# Substitutions in a minibinder against a CENP-V/GFA domain protein

An arginine stood out on a largely hydrophobic helix of the target, a bacterial CENP-V/GFA domain-containing protein. The starting design, a 66-residue minibinder, lay against this helix and the neighbouring strands and loops. Nothing here was measured: all structures and outcomes were computed.

Target sequence: MSYSCQCPCGTTRYQIHGEPILRFYCHCTICQQQYQAPYVDVSLFKLSDVDWPEGQEITYSRFKRFGAVDRGRCPACDKPILSKMGKGDKAFAFLAARNCVNAGDLPPADMHVFYGTRTADVEDDLPKYNNVFSSRYAFIKRMMAGS

Starting binder: QEFSSSDSSIIAIAVALMKEFLKRMKERGNDGYDEMKEIIEELIKSGNPDVILFALDLFADDDFDQ

Modelled complex:
């Protein structure tokens, strides 16, 4: 499966070839601030599945000094476009569904994470993990089940 | 399940860092120590380098300040 990805202004573009490892709704305060939304629909991919155009450059930054997630922004519109975690060929990519043109082709979401900082209840039957420890447990458990 | 020499070295470092994380959790009395210990032990037993490195990166994330 191929996913067509872009910033809201369309200047920064890329493809992802493959399926997401998992998809989740993130209610953490960083996602709320970065995306100006109550929560964000996010899919995790291997970074090696990201087909980034040659010569296209963007600036990545960490939200906090000791954060693990490098957050990329489009140089034209200054909006989020892709986040990365890890190094080299073992790294991972986080895609927000709003940056995916064909988001309807993504598999169903698996869970809500960091739900303790939600701005409102979400009424669905997905598992909801409130704090940092239960959310990380849920990520890891699903990673082991998918491998 | 043979790993390359560089993969084996990276995994050993990751395992040591995860064990140090557990030690600090125990010393500080953090909630969820027993669950985190269980999942880290399962990760090490699995021998899956991709999942182990994912977990290490996830533990390094600064969402703890939230």
């Amino acid at each position: 499966m191929s996913y067509s990805c872009q910033c809201p202004c369309g200047t920064t573009r890329y493809q992802i070839h493959g399926e997401p490892i998992l998809r989740f709704y993130c209610h953490c305060t960083i996602c709320q601030q970065q995306y100006q939304a109550p929560y964000v629909d996010v899919s995790l991919f291997k970074l090696s599945d990201v087909d980034w155009p040659e010569g296209q450059e963007i600036t990545y930054s960490r939200f906090k000094r000791f954060g693990a997630v490098d957050r990329g922004r489009c140089p034209a519109c200054d909006k989020p476009i892709l986040s990365k975690m890890g190094k080299g060929d073992k790294a991972f990519a986080f895609l927000a569904a709003r940056n995916c043109v064909n988001a309807g082709d993504l598999p169903p979401a698996d869970m809500h994470v960091f739900y303790g900082t939600r701005t409102a209840d979400v009424e669905d039957d997905l598992p909801k993990y409130n704090n940092v420890f239960s959310s990380r447990y849920a990520f890891i458990k699903r990673m082991m089940a998918g491998s | 399940q043979e790993f390359s020499s560089s993969d084996s070295s990276i995994i050993a470092i990751a395992v040591a860092l995860m064990k140090e994380f557990l030690k600090r959790m125990k010393e500080r009395g953090n909630d969820g120590y027993d669950e985190m210990k269980e999942i880290i032990e399962e990760l090490i037993k699995s021998g899956n380098p991709d999942v182990i490195l994912f977990a290490l990166d996830l533990f390094a994330d600064d969402d703890f300040d939230q």

Each candidate was compared with the parent sequence, the best design up to that point. All substitutions were in the binder, and target residues are labelled as such.

## Candidate 1: Leu43Phe

Leu43, in the binder's second helix, packed against target Ile140 and Met144. With phenylalanine there, the design underperformed in silico. No reliable binding mode emerged, perhaps because a rigid ring was too bulky between the helices.

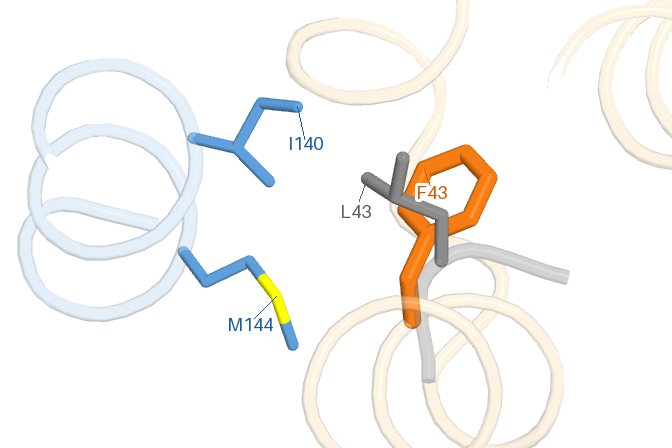
Leu43Phe beside target Ile140 and Met144, with the old side chain gray, the new one orange and target residues blue. In every panel, a dashed line is a polar contact in that particular model; only those that persist from model to model count as bonds in the text.

## Candidate 2: Phe54Tyr/Leu58Glu

In the third helix, Phe54 sat among target Leu44, Met85, Phe92, Phe139 and Met143. Leu58 touched target Arg136 and Phe139, and its backbone hydrogen-bonded to the arginine. The pair was predicted to bind more weakly, and its placement was uncertain. Both substitutions brought polar groups into greasy surroundings, so either could have been responsible.

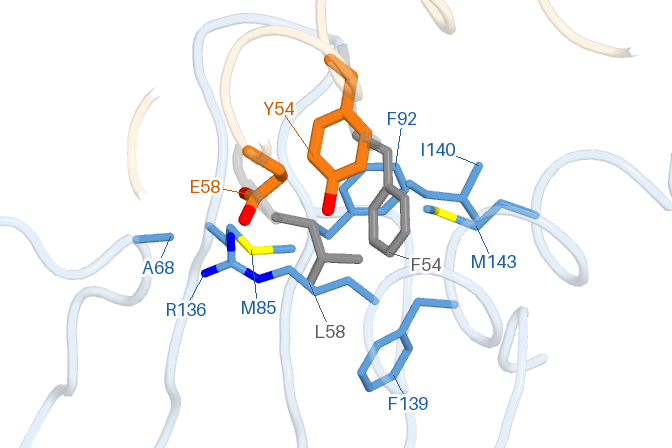
Phe54Tyr/Leu58Glu near target Met85, Phe92, Arg136, Phe139 and Met143.

## Candidate 3: Asp50Arg/Leu58Val

Asp50, in the third helix, formed a salt bridge with target Lys90, while Leu58 lay on target Arg136 and Phe139. This candidate performed about as well as the parent sequence in silico. Arg50 traded the salt bridge for packing on target Lys46, Lys90 and Phe92 and a hydrogen bond to the target's Asp89 backbone. Val58 touched only the arginine. Gains and losses may have cancelled, and neither substitution was kept.

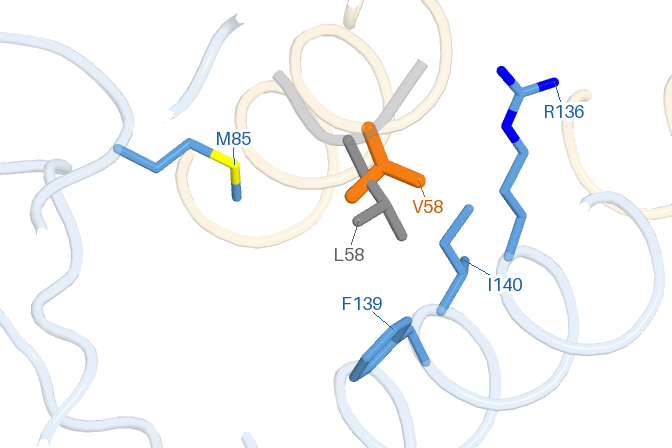
Leu58Val near target Met85, Arg136, Phe139 and Ile140.

## Candidate 4: Leu43Phe/Leu58Val

These substitutions replaced the leucine on target Ile140 and Met144 and the leucine on target Arg136 and Phe139. Weaker binding was predicted, with no dependable model of the complex. Phe43 was the likelier cause, having given the same result alone.

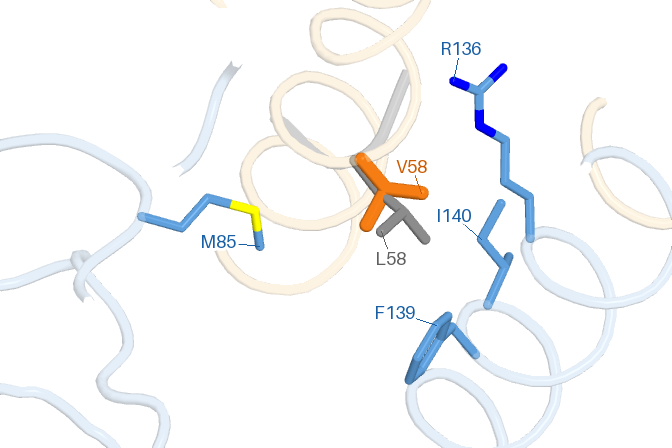
Leu58Val with target Met85, Arg136, Phe139 and Ile140.

## Candidate 5: Ile39Leu

Ile39, in the second helix, rested on target Tyr137, Ile140 and Met144. The leucine variant was predicted to bind more tightly and became the parent sequence. Leu39 kept those partners and also reached target Lys141, while the backbone of binder Asp62 gained a hydrogen bond to target Lys64. Branching farther from the backbone probably improved the fit, and leucine also favors helices.

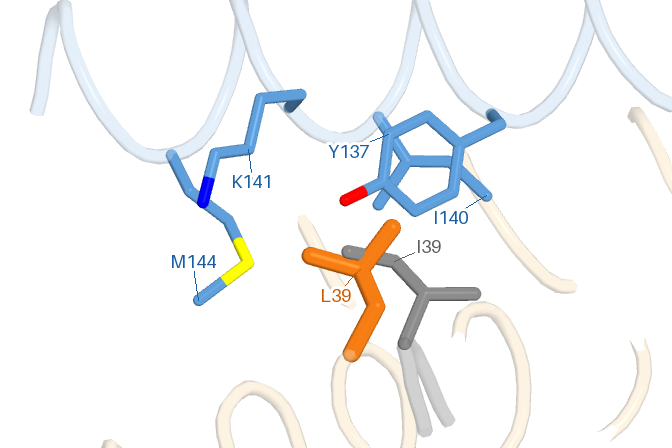
Ile39Leu against target Tyr137, Ile140, Lys141 and Met144.

## Candidate 6: Phe54Trp

Phe54 occupied the hydrophobic pocket of target Leu44, Met85, Phe92, Phe139 and Met143. Tryptophan underperformed by a wide margin in silico. The binder could not be placed with confidence, suggesting that the pocket had no room for an indole.

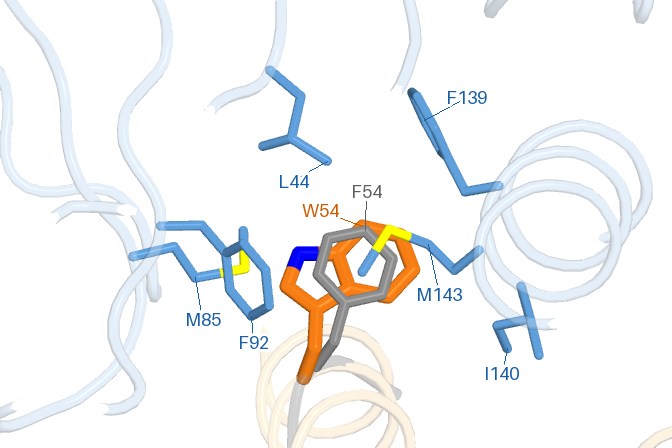
Phe54Trp among target Leu44, Met85, Phe92, Phe139 and Met143.

## Candidate 7: Gly32Tyr

Gly32, in the loop before the second helix, only grazed target Phe133. Tyrosine outperformed it in silico and was carried forward. The ring packed on target Ser134 and Tyr137, plausibly covering surface that glycine had left bare. Binder Glu35 also met target Tyr137, and binder Asp50 replaced Leu53 in packing on target Lys90.

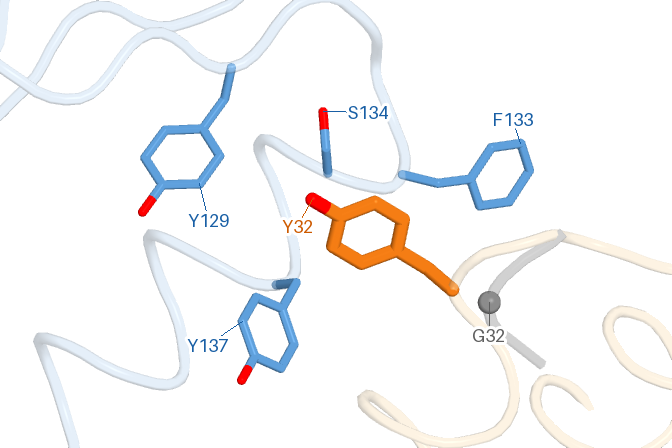
Gly32Tyr near target Phe133, Ser134 and Tyr137.

## Candidate 8: Asp61Thr

Asp61, in the binder's C-terminal loop, touched target Ala68 and hydrogen-bonded to its backbone. The threonine variant was predicted to bind more weakly. It kept the packing but lost the hydrogen bond, and binder Asp63 let go of target Ile30 and Lys64. The aspartate seemed to help position the whole loop.

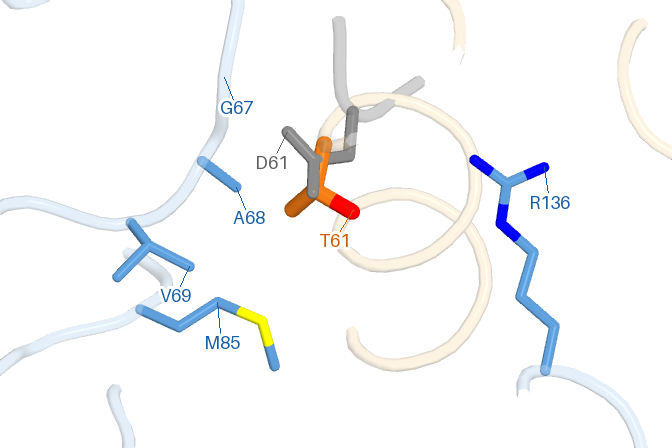
Asp61Thr near target Gly67, Ala68 and Val69.

## Candidate 9: Glu35Lys

Glu35, in the second helix, leaned on target Tyr137. Reversing its charge left predicted binding essentially unchanged, and the parent sequence stayed. Lysine packed on the same ring, so the contact probably depended on the aliphatic stem that both residues share.

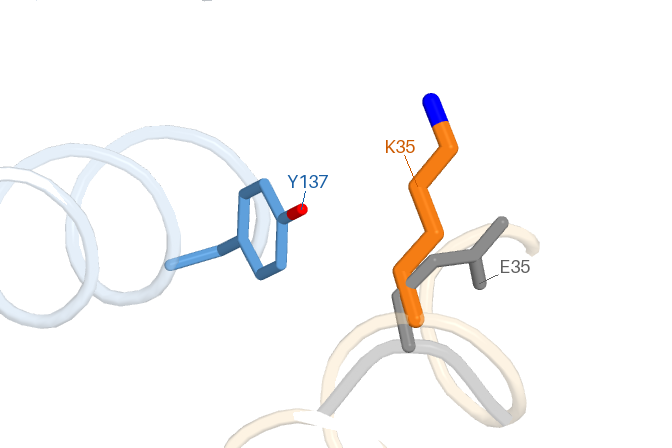
Glu35Lys beside target Tyr137.

## Candidate 10: Leu39Val/Phe59Tyr

Leu39 spanned target Tyr137, Ile140, Lys141 and Met144, and Phe59, in the third helix, touched target Ile140. Together the substitutions were predicted to bind far more weakly. The shorter Val39 lost target Lys141 and Met144, while Tyr59 shifted to target Arg136. Thinner hydrophobic packing was a likely cause, though the two effects could not be separated.

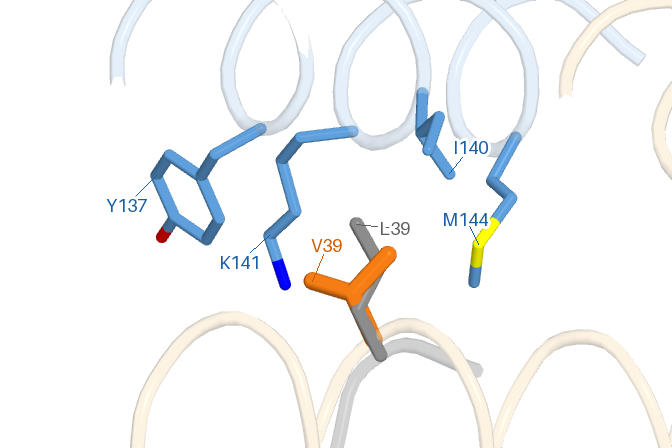
Leu39Val against target Tyr137, Ile140, Lys141 and Met144.

## Candidate 11: Asp63Glu

Asp63, in the C-terminal loop, touched target Ile30, hydrogen-bonded with target Lys64 and formed a salt bridge with target Arg71. Glutamate underperformed in silico. It kept the salt bridge and added contacts with target Phe63 and Gly67, but binder Phe64 lost target Cys28 and Ile30. The longer side chain may have displaced its neighbour.

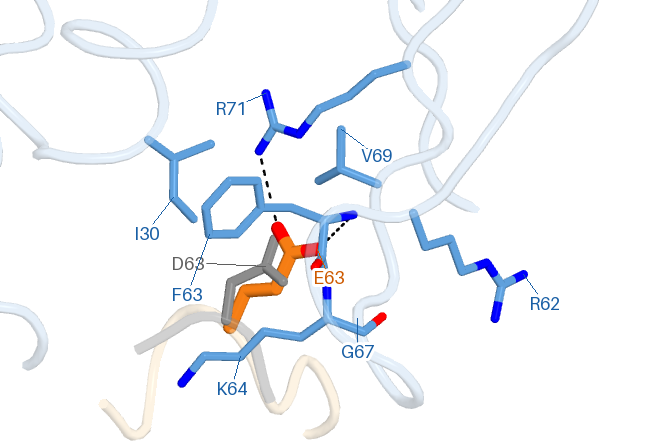
Asp63Glu among target Ile30, Phe63, Lys64, Gly67 and Arg71.

## Candidate 12: Glu42Leu

Glu42, in the second helix, lay against target Met144. The prediction for leucine was weaker binding. Despite its hydrophobicity, Leu42 hardly reached the methionine, and the C-terminal loop lost contacts with target Lys64 and Ile30. Those distant changes had no evident explanation.

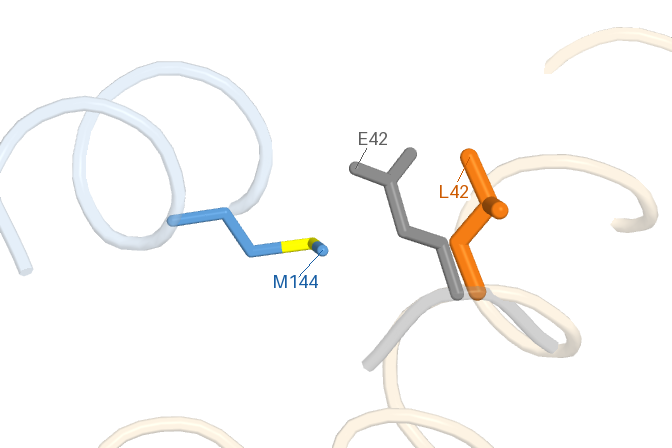
Glu42Leu beside target Met144.

## Candidate 13: Leu39Phe

Leu39 nestled against target Tyr137, Ile140, Lys141 and Met144. Phenylalanine was predicted to bind much more weakly. No trustworthy complex resulted, and the ring probably overfilled the space between the helices.

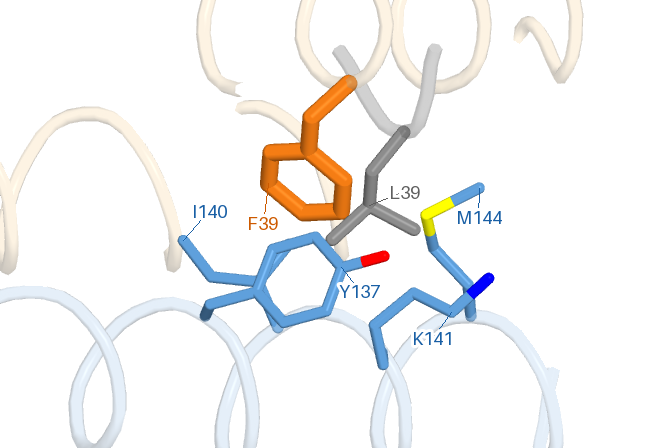
Leu39Phe near target Tyr137, Ile140, Lys141 and Met144.

## Candidate 14: Phe54Tyr/Asp62Ser

Phe54 filled the hydrophobic pocket, while loop residue Asp62 touched target Phe66 and bonded through its backbone to target Lys64. The combination underperformed in silico. Tyr54 kept the same pocket partners, and Ser62 bonded instead to the backbone of target Phe66 and Gly67. Burying a hydroxyl could have been costly, but so could rearranging the loop.

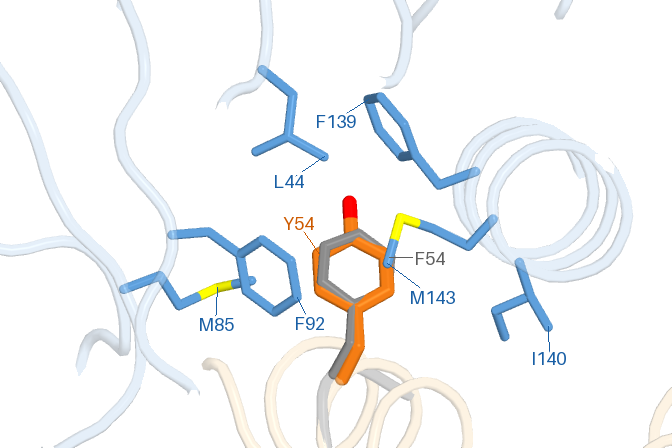
Phe54Tyr among target Leu44, Met85, Phe92, Phe139 and Met143.

## Candidate 15: Glu42Val/Leu53Arg

Glu42 contacted target Met144, and Leu53, in the third helix, just brushed target Lys90. This candidate was predicted to bind more weakly. Both new residues made similar contacts, although binder Met36 lost target Arg136. Valine's poor helix propensity or a positive charge near the lysine might have mattered; the contacts did not settle it.

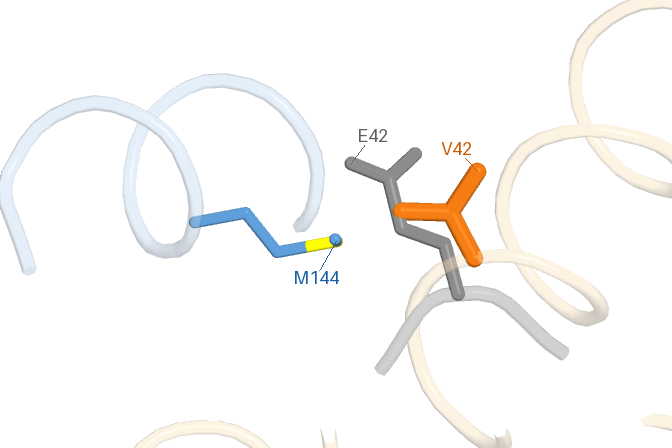
Glu42Val beside target Met144.

## Candidate 16: Leu58Tyr

In this parent sequence, Leu58 touched target Met85, Arg136, Phe139 and Ile140, with its backbone bonded to the arginine. Tyrosine underperformed heavily in silico. The model found no convincing arrangement, consistent with a site too confined for a large polar ring.

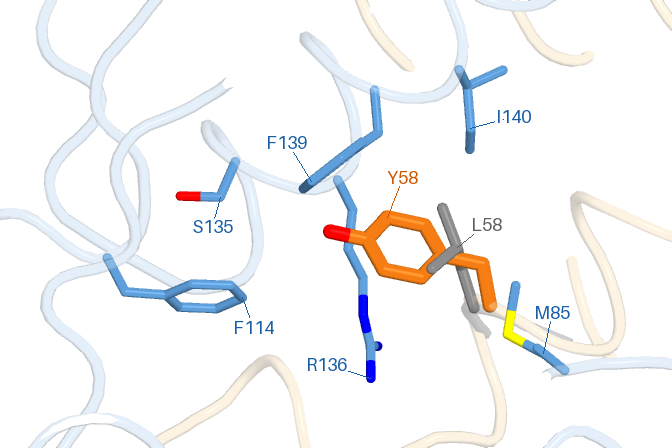
Leu58Tyr near target Met85, Arg136, Phe139 and Ile140.

## Candidate 17: Leu39Met

Leu39 lay on target Tyr137, Ile140, Lys141 and Met144. With methionine, the design was predicted to bind more weakly. The same partners remained, but binder Met36 lost target Arg136 and binder Phe64 lost target Ile30, while other contacts formed with target Phe133 and Lys90. A flexible, unbranched chain perhaps fitted less snugly.

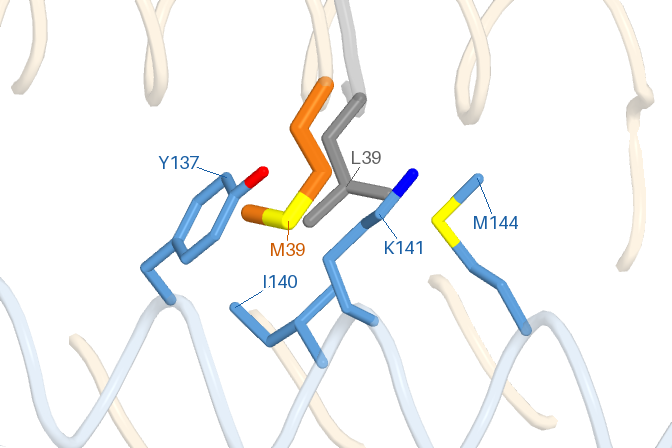
Leu39Met against target Tyr137, Ile140, Lys141 and Met144.

## Candidate 18: Asn30Asp/Leu58Val

Loop residue Asn30 touched target Phe133, and Leu58 contacted target Met85, Arg136, Phe139 and Ile140. The pair outperformed the parent sequence in silico, and both were kept. Asp30 stayed on target Phe133, now joined by binder Asp31 and Tyr32 as Met25 moved off, and Asp31 hydrogen-bonded to target Asn131. Val58 retained only its packing and backbone bond to the arginine. A better seated loop may explain the gain, but neither substitution was tested alone.

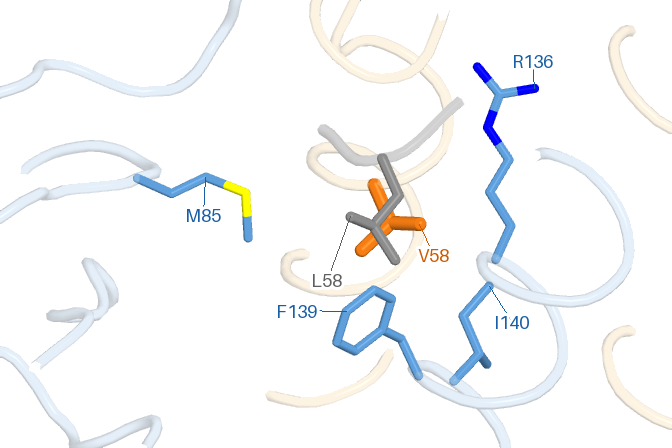
Leu58Val beside target Met85, Arg136, Phe139 and Ile140.

## The final design

Candidate 18 was the best overall, carrying Asn30Asp/Gly32Tyr/Ile39Leu/Leu58Val. It was predicted to bind far more tightly than the starting design, with a confidently modelled interface.

Final binder: QEFSSSDSSIIAIAVALMKEFLKRMKERGDDYYDEMKELIEELIKSGNPDVILFALDVFADDDFDQ

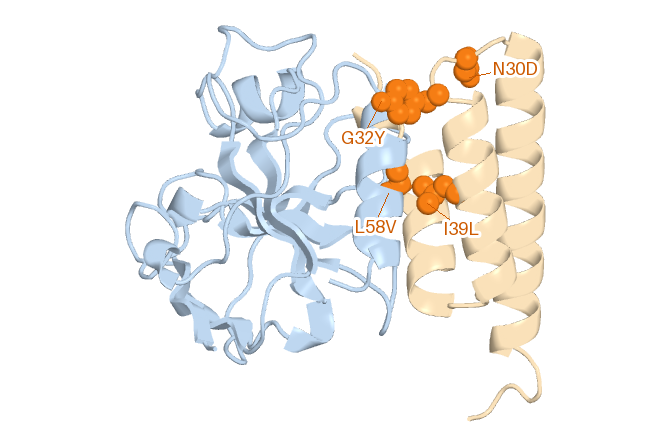
The final complex, with the target pale blue, the binder pale orange and side chains that differ from the start as orange spheres.

## What this target wants from a binder

The predictions favored closely sized hydrophobic side chains in the binder's core contacts: phenylalanine at 54 in the pocket around target Phe92 and Phe139, and leucine at 39 and 43 along the target helix bearing Ile140 and Met144. Position 58 accommodated leucine or valine, with its backbone bonded to target Arg136.

At the edges, they favored tyrosine at binder position 32 against target Tyr137, and aspartates at 61 and 63 to hold the target's Ala68 backbone and Arg71. Aspartate at 30 was favored in combination with Val58, while position 35 accepted either charge.

The predictions argued against aromatic rings at binder positions 39, 43 and 58, tryptophan at 54, methionine at 39, and leucine in place of Glu42. Tyrosine at 54 or 59 and valine at 39 or 42 fared poorly too, though each was seen only alongside another substitution.